The target, a YkgJ family cysteine cluster protein from Bacteroidota: MDINSLPERAKKVEKETKAFFKSIKKNRLRVLDDTVHAIHEEVFDSINCLECGNCCRTLGPRITDRDIERIAQALRIKPHEVVTRHLHIDEDKDYVFRSMPCPFLGTDNYCSIYEDRPKACREYPHTDRKKFYQIHSLTIKNAQTCPGVFEVLEQLKREL

The starting design, a 74-residue minibinder: SARERYRRLRRLYRRAQRRARQGNPDGAELVDLLRIALRFRPPPDGQEGPFLADFYDRAFQDIEDDPDFADVLN

Folding the sequences together gives this model.
């Protein structure tokens, strides 16, 4: 999928997707979950996030203490050097990258620490979440960034 | 701004945590939802992304539209 056209394509179908979710009644919420989770597994088996890199340019993940340990191991440096080199402690006492794009995004769109990437990056975009309806508006927005999410929503509208 | 919206979500997150500790199941459910919205944040140099501002607004929309959260919001 062409990542440069994704925001325009997602916006063109946004009204239709919003209407789809508004039509979902409470007694169909389990069917919605089952359907979207099956589609999630299909789509993300075929999508190569290493070729995309789009969320690494725009989304600043919150970095946990466990993330710092994993990054330190990947870089073969001490955890406090991860903090001093790459992180900032914000006013809410959360670790964030000093700047975006992510310092680990290479010029080839490859994440240099992919196997050890932060939890936020690993769990994004949450299309396998229980009670999926609770995040449908967030998911519609994520379709502008993630081609996998766009495809999940298009297939969901066709199957349900 | 995206930073202002983020801080509003953080305040709501702290409220939901208090309600969850008091045994409110809707508070616990809201904590889980807000963790998704709060996994990403504005860059530290104060530059606002229109994407993140809209992203946080949609989180508020999902929360406000769910009647299960009404007691926690008030």

The site on the target includes a loop from Leu59 to Arg62, nearby Ala120 and Tyr124, and a helix bearing Leu138 and Lys141. Acidic Asp90, Glu91 and Asp94 and basic Arg129 and Lys131 add charge.

Every structure and binding outcome described here is computed rather than measured. Mutations are made in the binder, and each design is compared with the working design, the best so far.

What happens with Arg41 to His and Phe69 to Arg? The design is predicted to bind much more weakly. Arg41, in a binder loop, forms salt bridges with target Asp90 and Asp94, which a shorter, mostly neutral histidine probably cannot keep. Phe69 only grazes the target. The new contacts cannot be placed reliably.

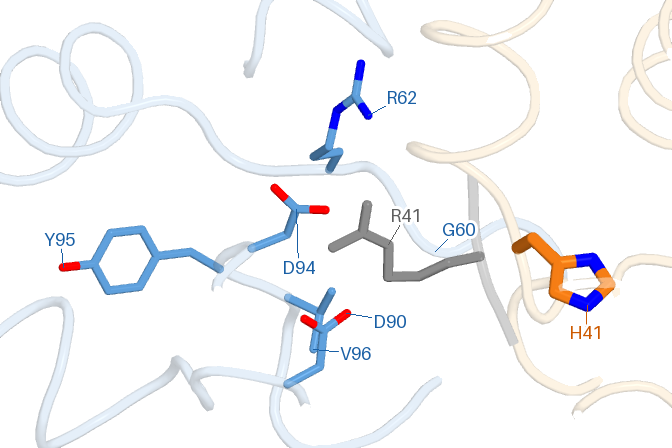
Arg41 to His overlaid on the earlier pose near target Asp90 and Asp94, with the old side chain gray, the new orange and target residues blue. These views use one predicted model apiece and draw its polar contacts as dashes; the discussion ignores those that don't recur across predictions.

What about Phe40 to Lys, Phe51 to Asn and Asp62 to Tyr? The modelled interaction gets far weaker, and the pose is uncertain. Both phenylalanines originally rest against target Leu59, while Asp62 hydrogen bonds to target Ser137. Putting polar groups on a nonpolar surface is one plausible cost.

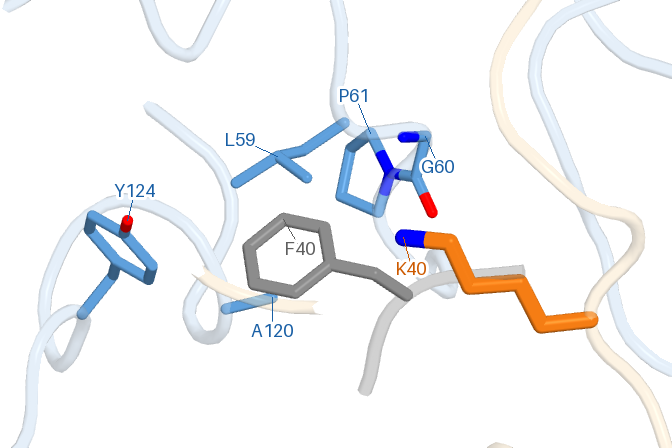
Phe40 to Lys overlaid on the earlier pose near target Leu59, Pro61 and Tyr124.

How do Arg41 to Asn and Ala59 to Phe fare? Predicted binding weakens, with no dependable pose. Asparagine lacks the charge that pairs Arg41 with the target's aspartates, and phenylalanine may crowd target Leu138, where the small Ala59 fits.

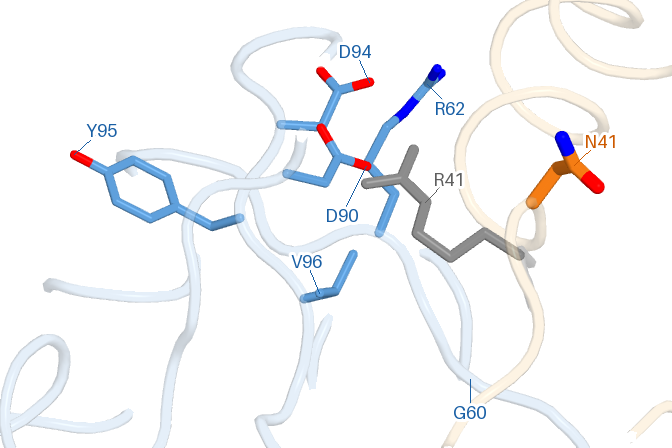
Arg41 to Asn overlaid on the earlier pose near target Asp90 and Asp94.

What follows from Asp32 to Ala and Ile36 to Leu? This design is predicted to bind much more weakly. In the binder's second helix, Asp32 pairs with target Arg129, and Ile36 lies against target His126 and Arg129. Alanine removes the charge and leucine branches differently, but the resulting pose is too uncertain to interpret.

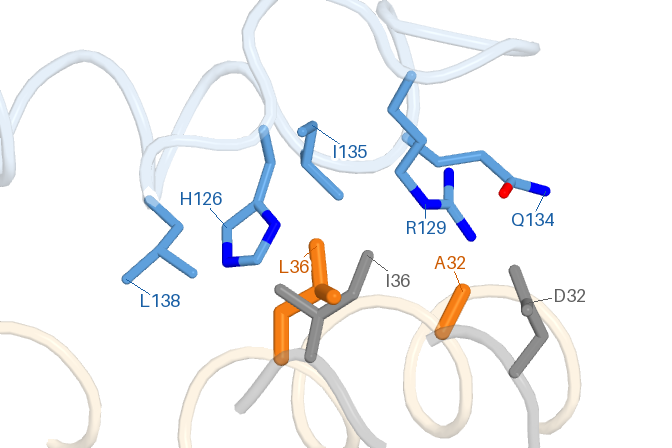
Ile36 to Leu and Asp32 to Ala near target His126 and Arg129.

And Leu52 to His, Ala59 to Val and Asp62 to His? The modelled interaction gets weaker. Beforehand, Leu52 hardly reaches the target, Ala59 touches target Leu138, and Asp62 hydrogen bonds to the backbone of target Ser137 and Leu138. Histidine may suit that backbone less well, though no reliable pose confirms it.

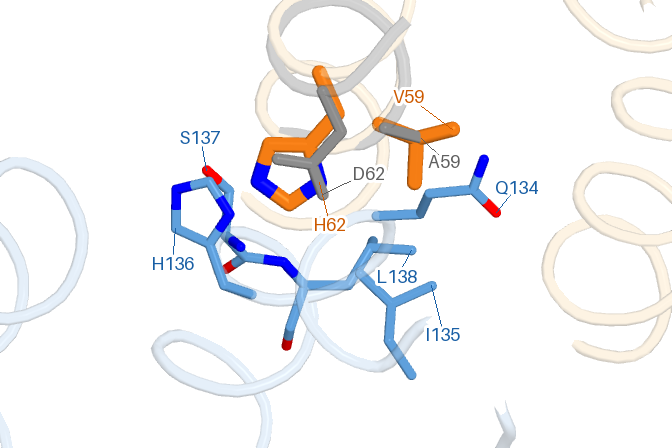
Asp62 to His and Ala59 to Val overlaid on the earlier pose near target Ser137 and Leu138.

What do Arg39 to Gln, Phe51 to Tyr and Leu52 to Asp do? The binder is predicted to bind much more tightly, and this becomes the working design. Gln39 trades a salt bridge with target Glu123 for hydrogen bonds to Glu123 and His126, removing a positive charge beside target Lys119. Asp52 gains a salt bridge with target Lys141, while Tyr51 stays against target Leu59. Better charge matching probably helps, though no mutation can be credited alone.

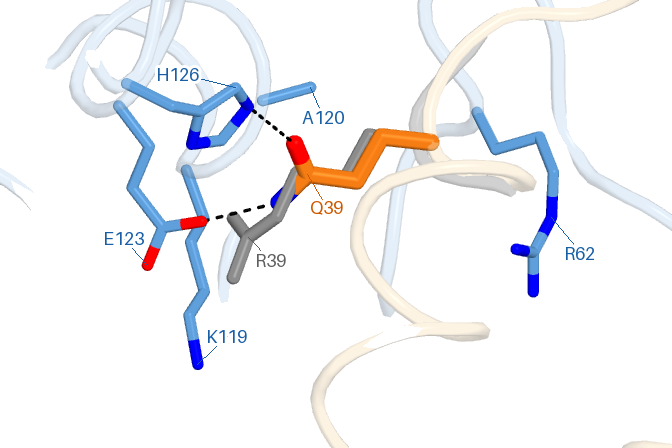
Arg39 to Gln near target Lys119, Glu123 and His126.

What comes of Arg35 to Gln, Asp52 to Glu and Asp54 to Trp? Predicted binding is far weaker. Both aspartates' salt bridges to target Lys141 disappear, as does Arg35's to target Glu123. Trp54 settles against target Ile135, Ser137 and Leu138, apparently without making up the loss.

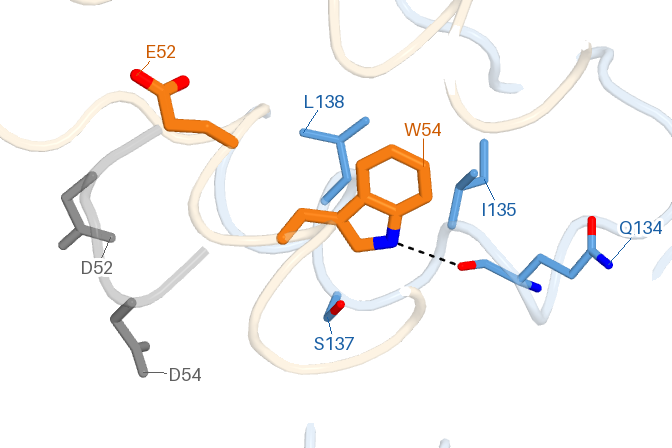
Asp54 to Trp and Asp52 to Glu near target Ile135 and Leu138, with the old binder overlaid on the new pose.

How about Phe40 to Ile and Asp52 to Ala? The modelled interaction weakens. Phe40 spans target Leu59, Gly60, Pro61, Ala120 and Tyr124, whereas the smaller isoleucine only brushes Leu59 and Gly60. Ala52 gives up the bridge to target Lys141, so either loss could matter.

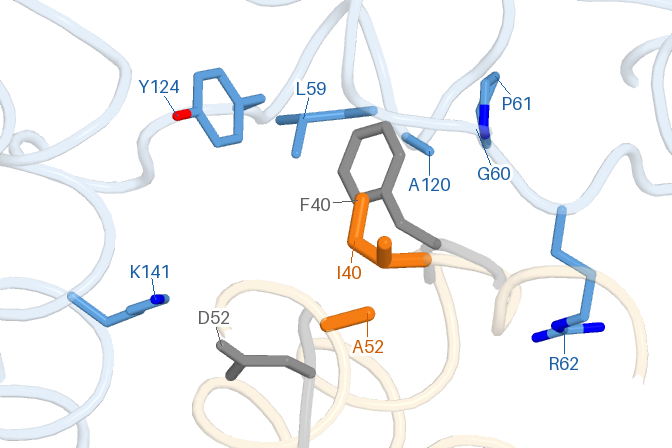
Phe40 to Ile and Asp52 to Ala near target Leu59, Tyr124 and Lys141.

What is the effect of Glu29 to Leu, Arg35 to Ala and Tyr51 to Lys? The design is predicted to bind more weakly. Leu29 and Ala35 lose salt bridges to target Lys131 and Glu123, respectively. Lys51 still touches target Leu59 and adds a hydrogen bond to target Asn142, seemingly too little to compensate.

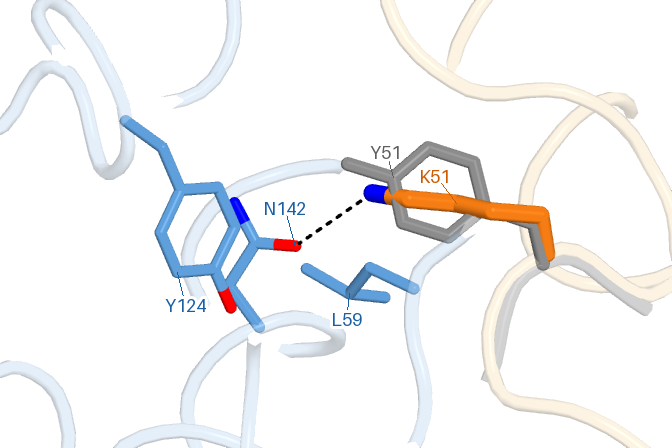
Tyr51 to Lys near target Leu59, Tyr124 and Asn142.

What happens with Glu29 to Gln, Gln39 to His and Phe69 to Arg? Predicted binding is about the same, and the working design stays. His39 keeps the backbone hydrogen bond with target Arg62 and a hydrogen bond to target Glu123, while Arg69 remains peripheral. Gln29 loses the bridge to target Lys131, suggesting that this pair is dispensable here.

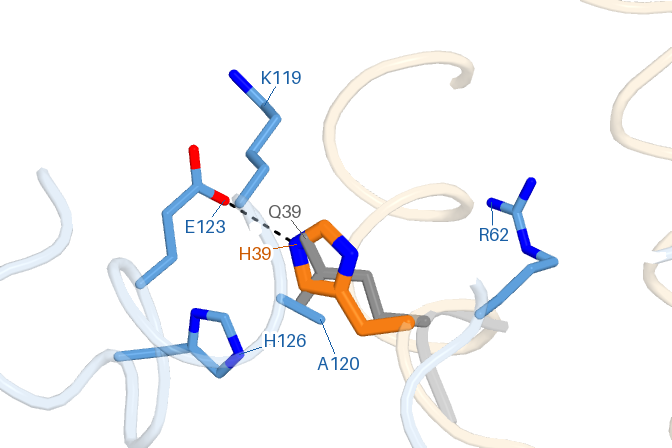
Gln39 to His near target Arg62, Lys119 and Glu123.

Where do Arg10 to Val, Ile36 to Trp and Asp62 to Ser lead? The modelled interaction gets weaker. Val10 loses a salt bridge to target Asp94, and Ser62 a hydrogen bond to target Ser137. Bulky Trp36 keeps target His126 but leaves Arg129 for Ile135 and Leu138, perhaps a poorer fit.

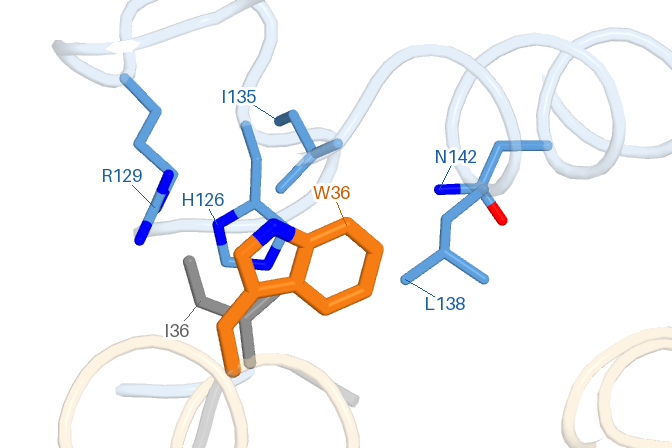
Ile36 to Trp near target His126, Arg129, Ile135 and Leu138.

And Arg10 to Asn, Ile36 to His and Phe40 to Leu? This combination is predicted to bind much more weakly. Asn10 drops the bridge to target Asp94, and Leu40 loses touch with target Gly60 and Ala120. Binder Leu38 also loses its backbone hydrogen bond to target Arg62. His36 adds hydrogen bonds to target His126 and Arg129, which appear insufficient.

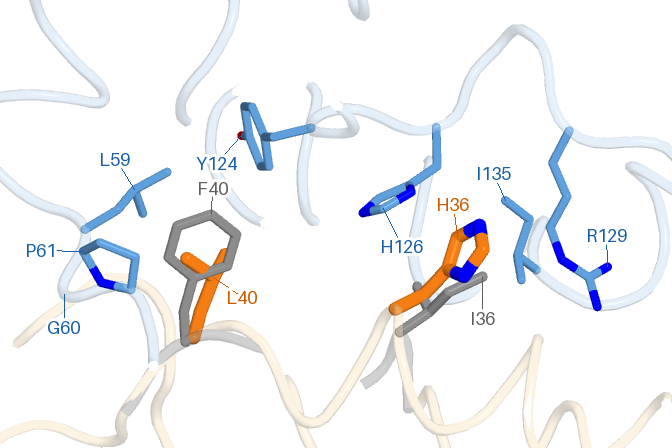
Phe40 to Leu and Ile36 to His near target Leu59, Tyr124, His126 and Arg129.

What do Tyr6 to Trp and Phe55 to Trp do? The modelled interaction is essentially unchanged, and neither is kept. Trp6 exchanges hydrogen bonds with target Arg62 and Asp94 for one with Asp92. Trp55 preserves packing against target Leu138 and Lys141 and reaches Asn142, so a larger ring seems tolerated.

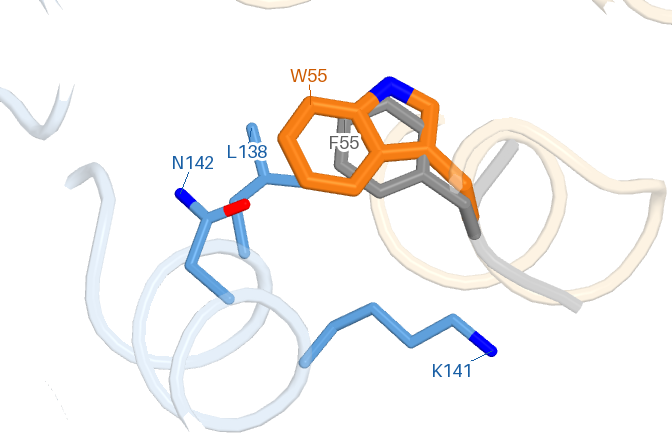
Phe55 to Trp near target Leu138, Lys141 and Asn142.

How do Gly27 to Ala and Arg58 to Asp fare? The design is predicted to bind more tightly, and both mutations enter the working design. Arg58 pairs with target Glu14 but sits near positive Lys18, and Asp58 turns that likely repulsion into a salt bridge. Position 27 makes no lasting contact either way, although alanine may steady the binder's helix.

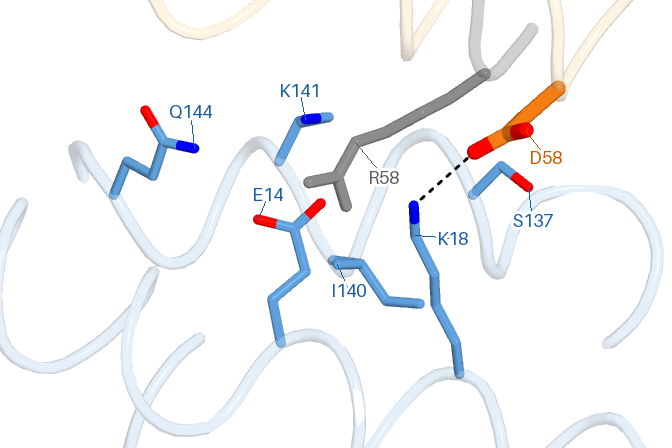
Arg58 to Asp near target Glu14, Lys18 and Lys141.

What about Arg7 to Ile and Ile36 to Tyr? Predicted binding weakens. Ile7 cannot keep arginine's salt bridge to target Asp92. Tyr36 touches target His126 and Arg129 as isoleucine does, making the lost bridge the more visible explanation, though added bulk may contribute.

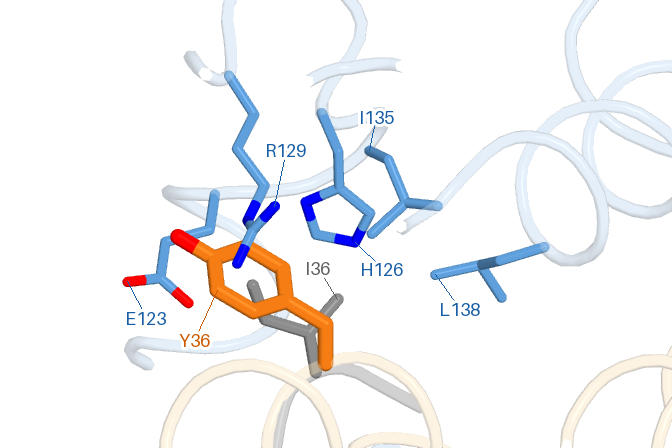
Ile36 to Tyr near target His126 and Arg129.

What follows from Arg10 to Met, Phe40 to Tyr and Asp54 to Asn? The modelled interaction holds about level, so the working design stands. Tyr40 stays against target Ala120 and Tyr124, leaves Leu59, and hydrogen bonds to His126 and the Ala120 backbone. Asn54 replaces salt bridges to target Lys18 and Lys141 with hydrogen bonds. These contacts may offset Met10's loss of the bridge to target Asp94.

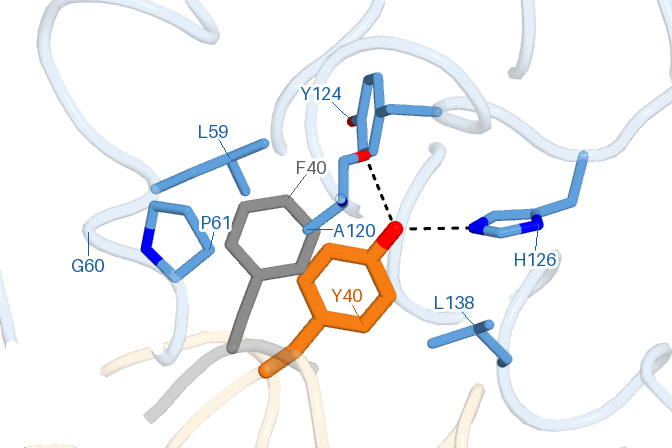
Phe40 to Tyr near target Ala120, Tyr124 and His126.

What comes of Tyr6 to Ala, Pro50 to Ile and Phe55 to Asp? The binder is predicted to bind far more weakly. Ala6 loses a hydrogen bond to target Arg62, and Ile50 shifts from target Lys141 and Gln144 to Leu59. Asp55 pairs with target Lys141, but binder Asp52 stops doing so, and the ring's packing on target Ser137 and Leu138 is gone, probably a costly exchange.

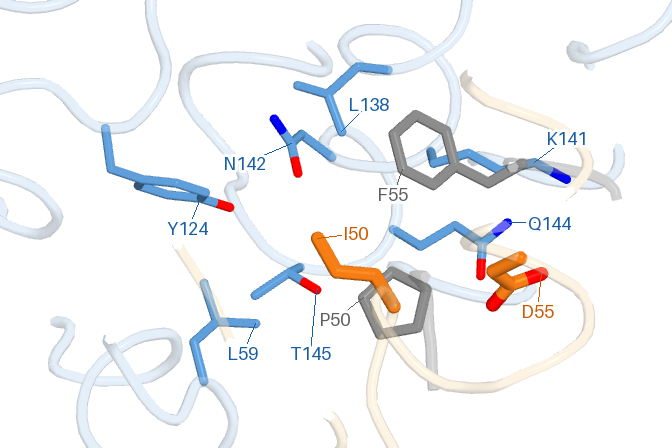
Pro50 to Ile and Phe55 to Asp near target Leu59, Leu138 and Lys141.

How about Asp52 to Glu and Phe55 to Glu? The modelled interaction gets much weaker. Glu52 again misses target Lys141, suggesting that length matters as well as charge. Glu55 gives up the ring's packing around target Leu138 and brings a negative charge near target Glu14.

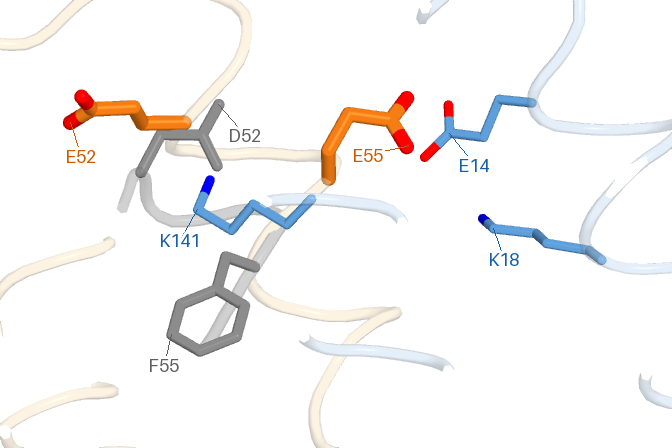
Phe55 to Glu and Asp52 to Glu near target Glu14 and Lys141, with the old binder overlaid on the new pose.

What happens with Arg7 to Asn and Glu29 to Tyr? The design is predicted to bind more weakly. Asn7 loses the bridge to target Asp92, and Tyr29 touches target Lys131 and Gln134 without a charge pair. Binder Arg41 also loses its backbone hydrogen bond with target Gly60, which may add to the cost.

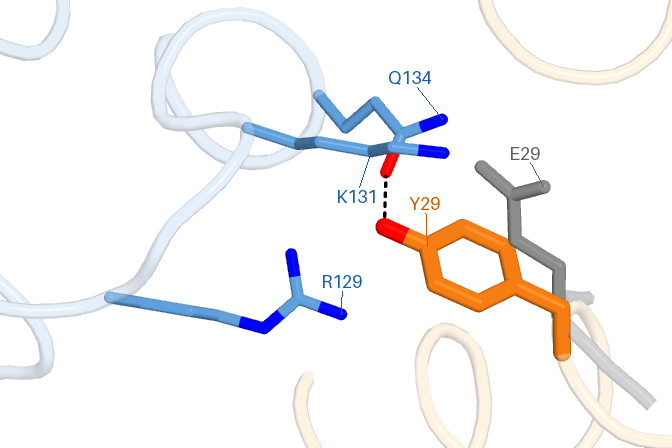
Glu29 to Tyr near target Lys131 and Gln134.

Which design ranks best overall? It carries Gly27 to Ala, Arg39 to Gln, Phe51 to Tyr, Leu52 to Asp and Arg58 to Asp, and is predicted to bind much more tightly than the start, with a confidently modelled interface.

Its sequence: SARERYRRLRRLYRRAQRRARQGNPDAAELVDLLRIALQFRPPPDGQEGPYDADFYDDAFQDIEDDPDFADVLN

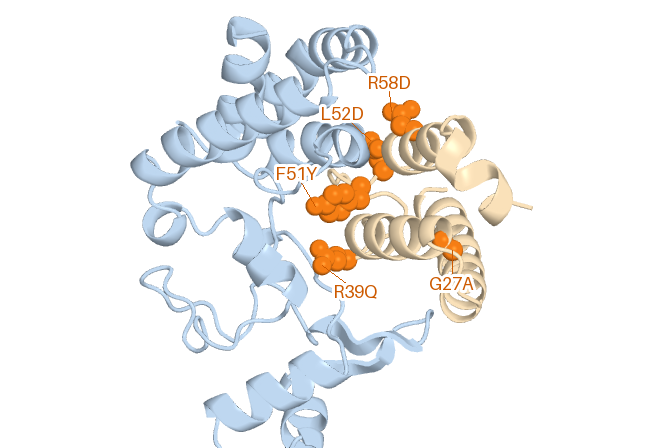
The final complex, with the target pale blue, the binder pale orange and side chains that differ from the start as orange spheres.

What does this target want from a binder? Because mutations come in groups, preferences at single positions are inferences. The predictions favor aromatic rings at binder position 40, against target Ala120 and Tyr124, and at 55, against target Leu138 and Lys141. They favor aspartates at binder positions 52 and 58, facing target Lys141 and Lys18, with aspartate or asparagine at 54. A neutral hydrogen-bonding side chain suits position 39, and tyrosine suits 51. Binder Arg7 and Arg41 match the target's acidic patch, while binder Asp32 and Ile36 meet target Arg129.

The predictions disfavor aliphatic or charged replacements at binder position 40, acids at 55, glutamate at 52 and removal of arginine at 7 or 41. Every design that replaces Ile36 is also predicted to bind more weakly, even when the new side chain adds contacts.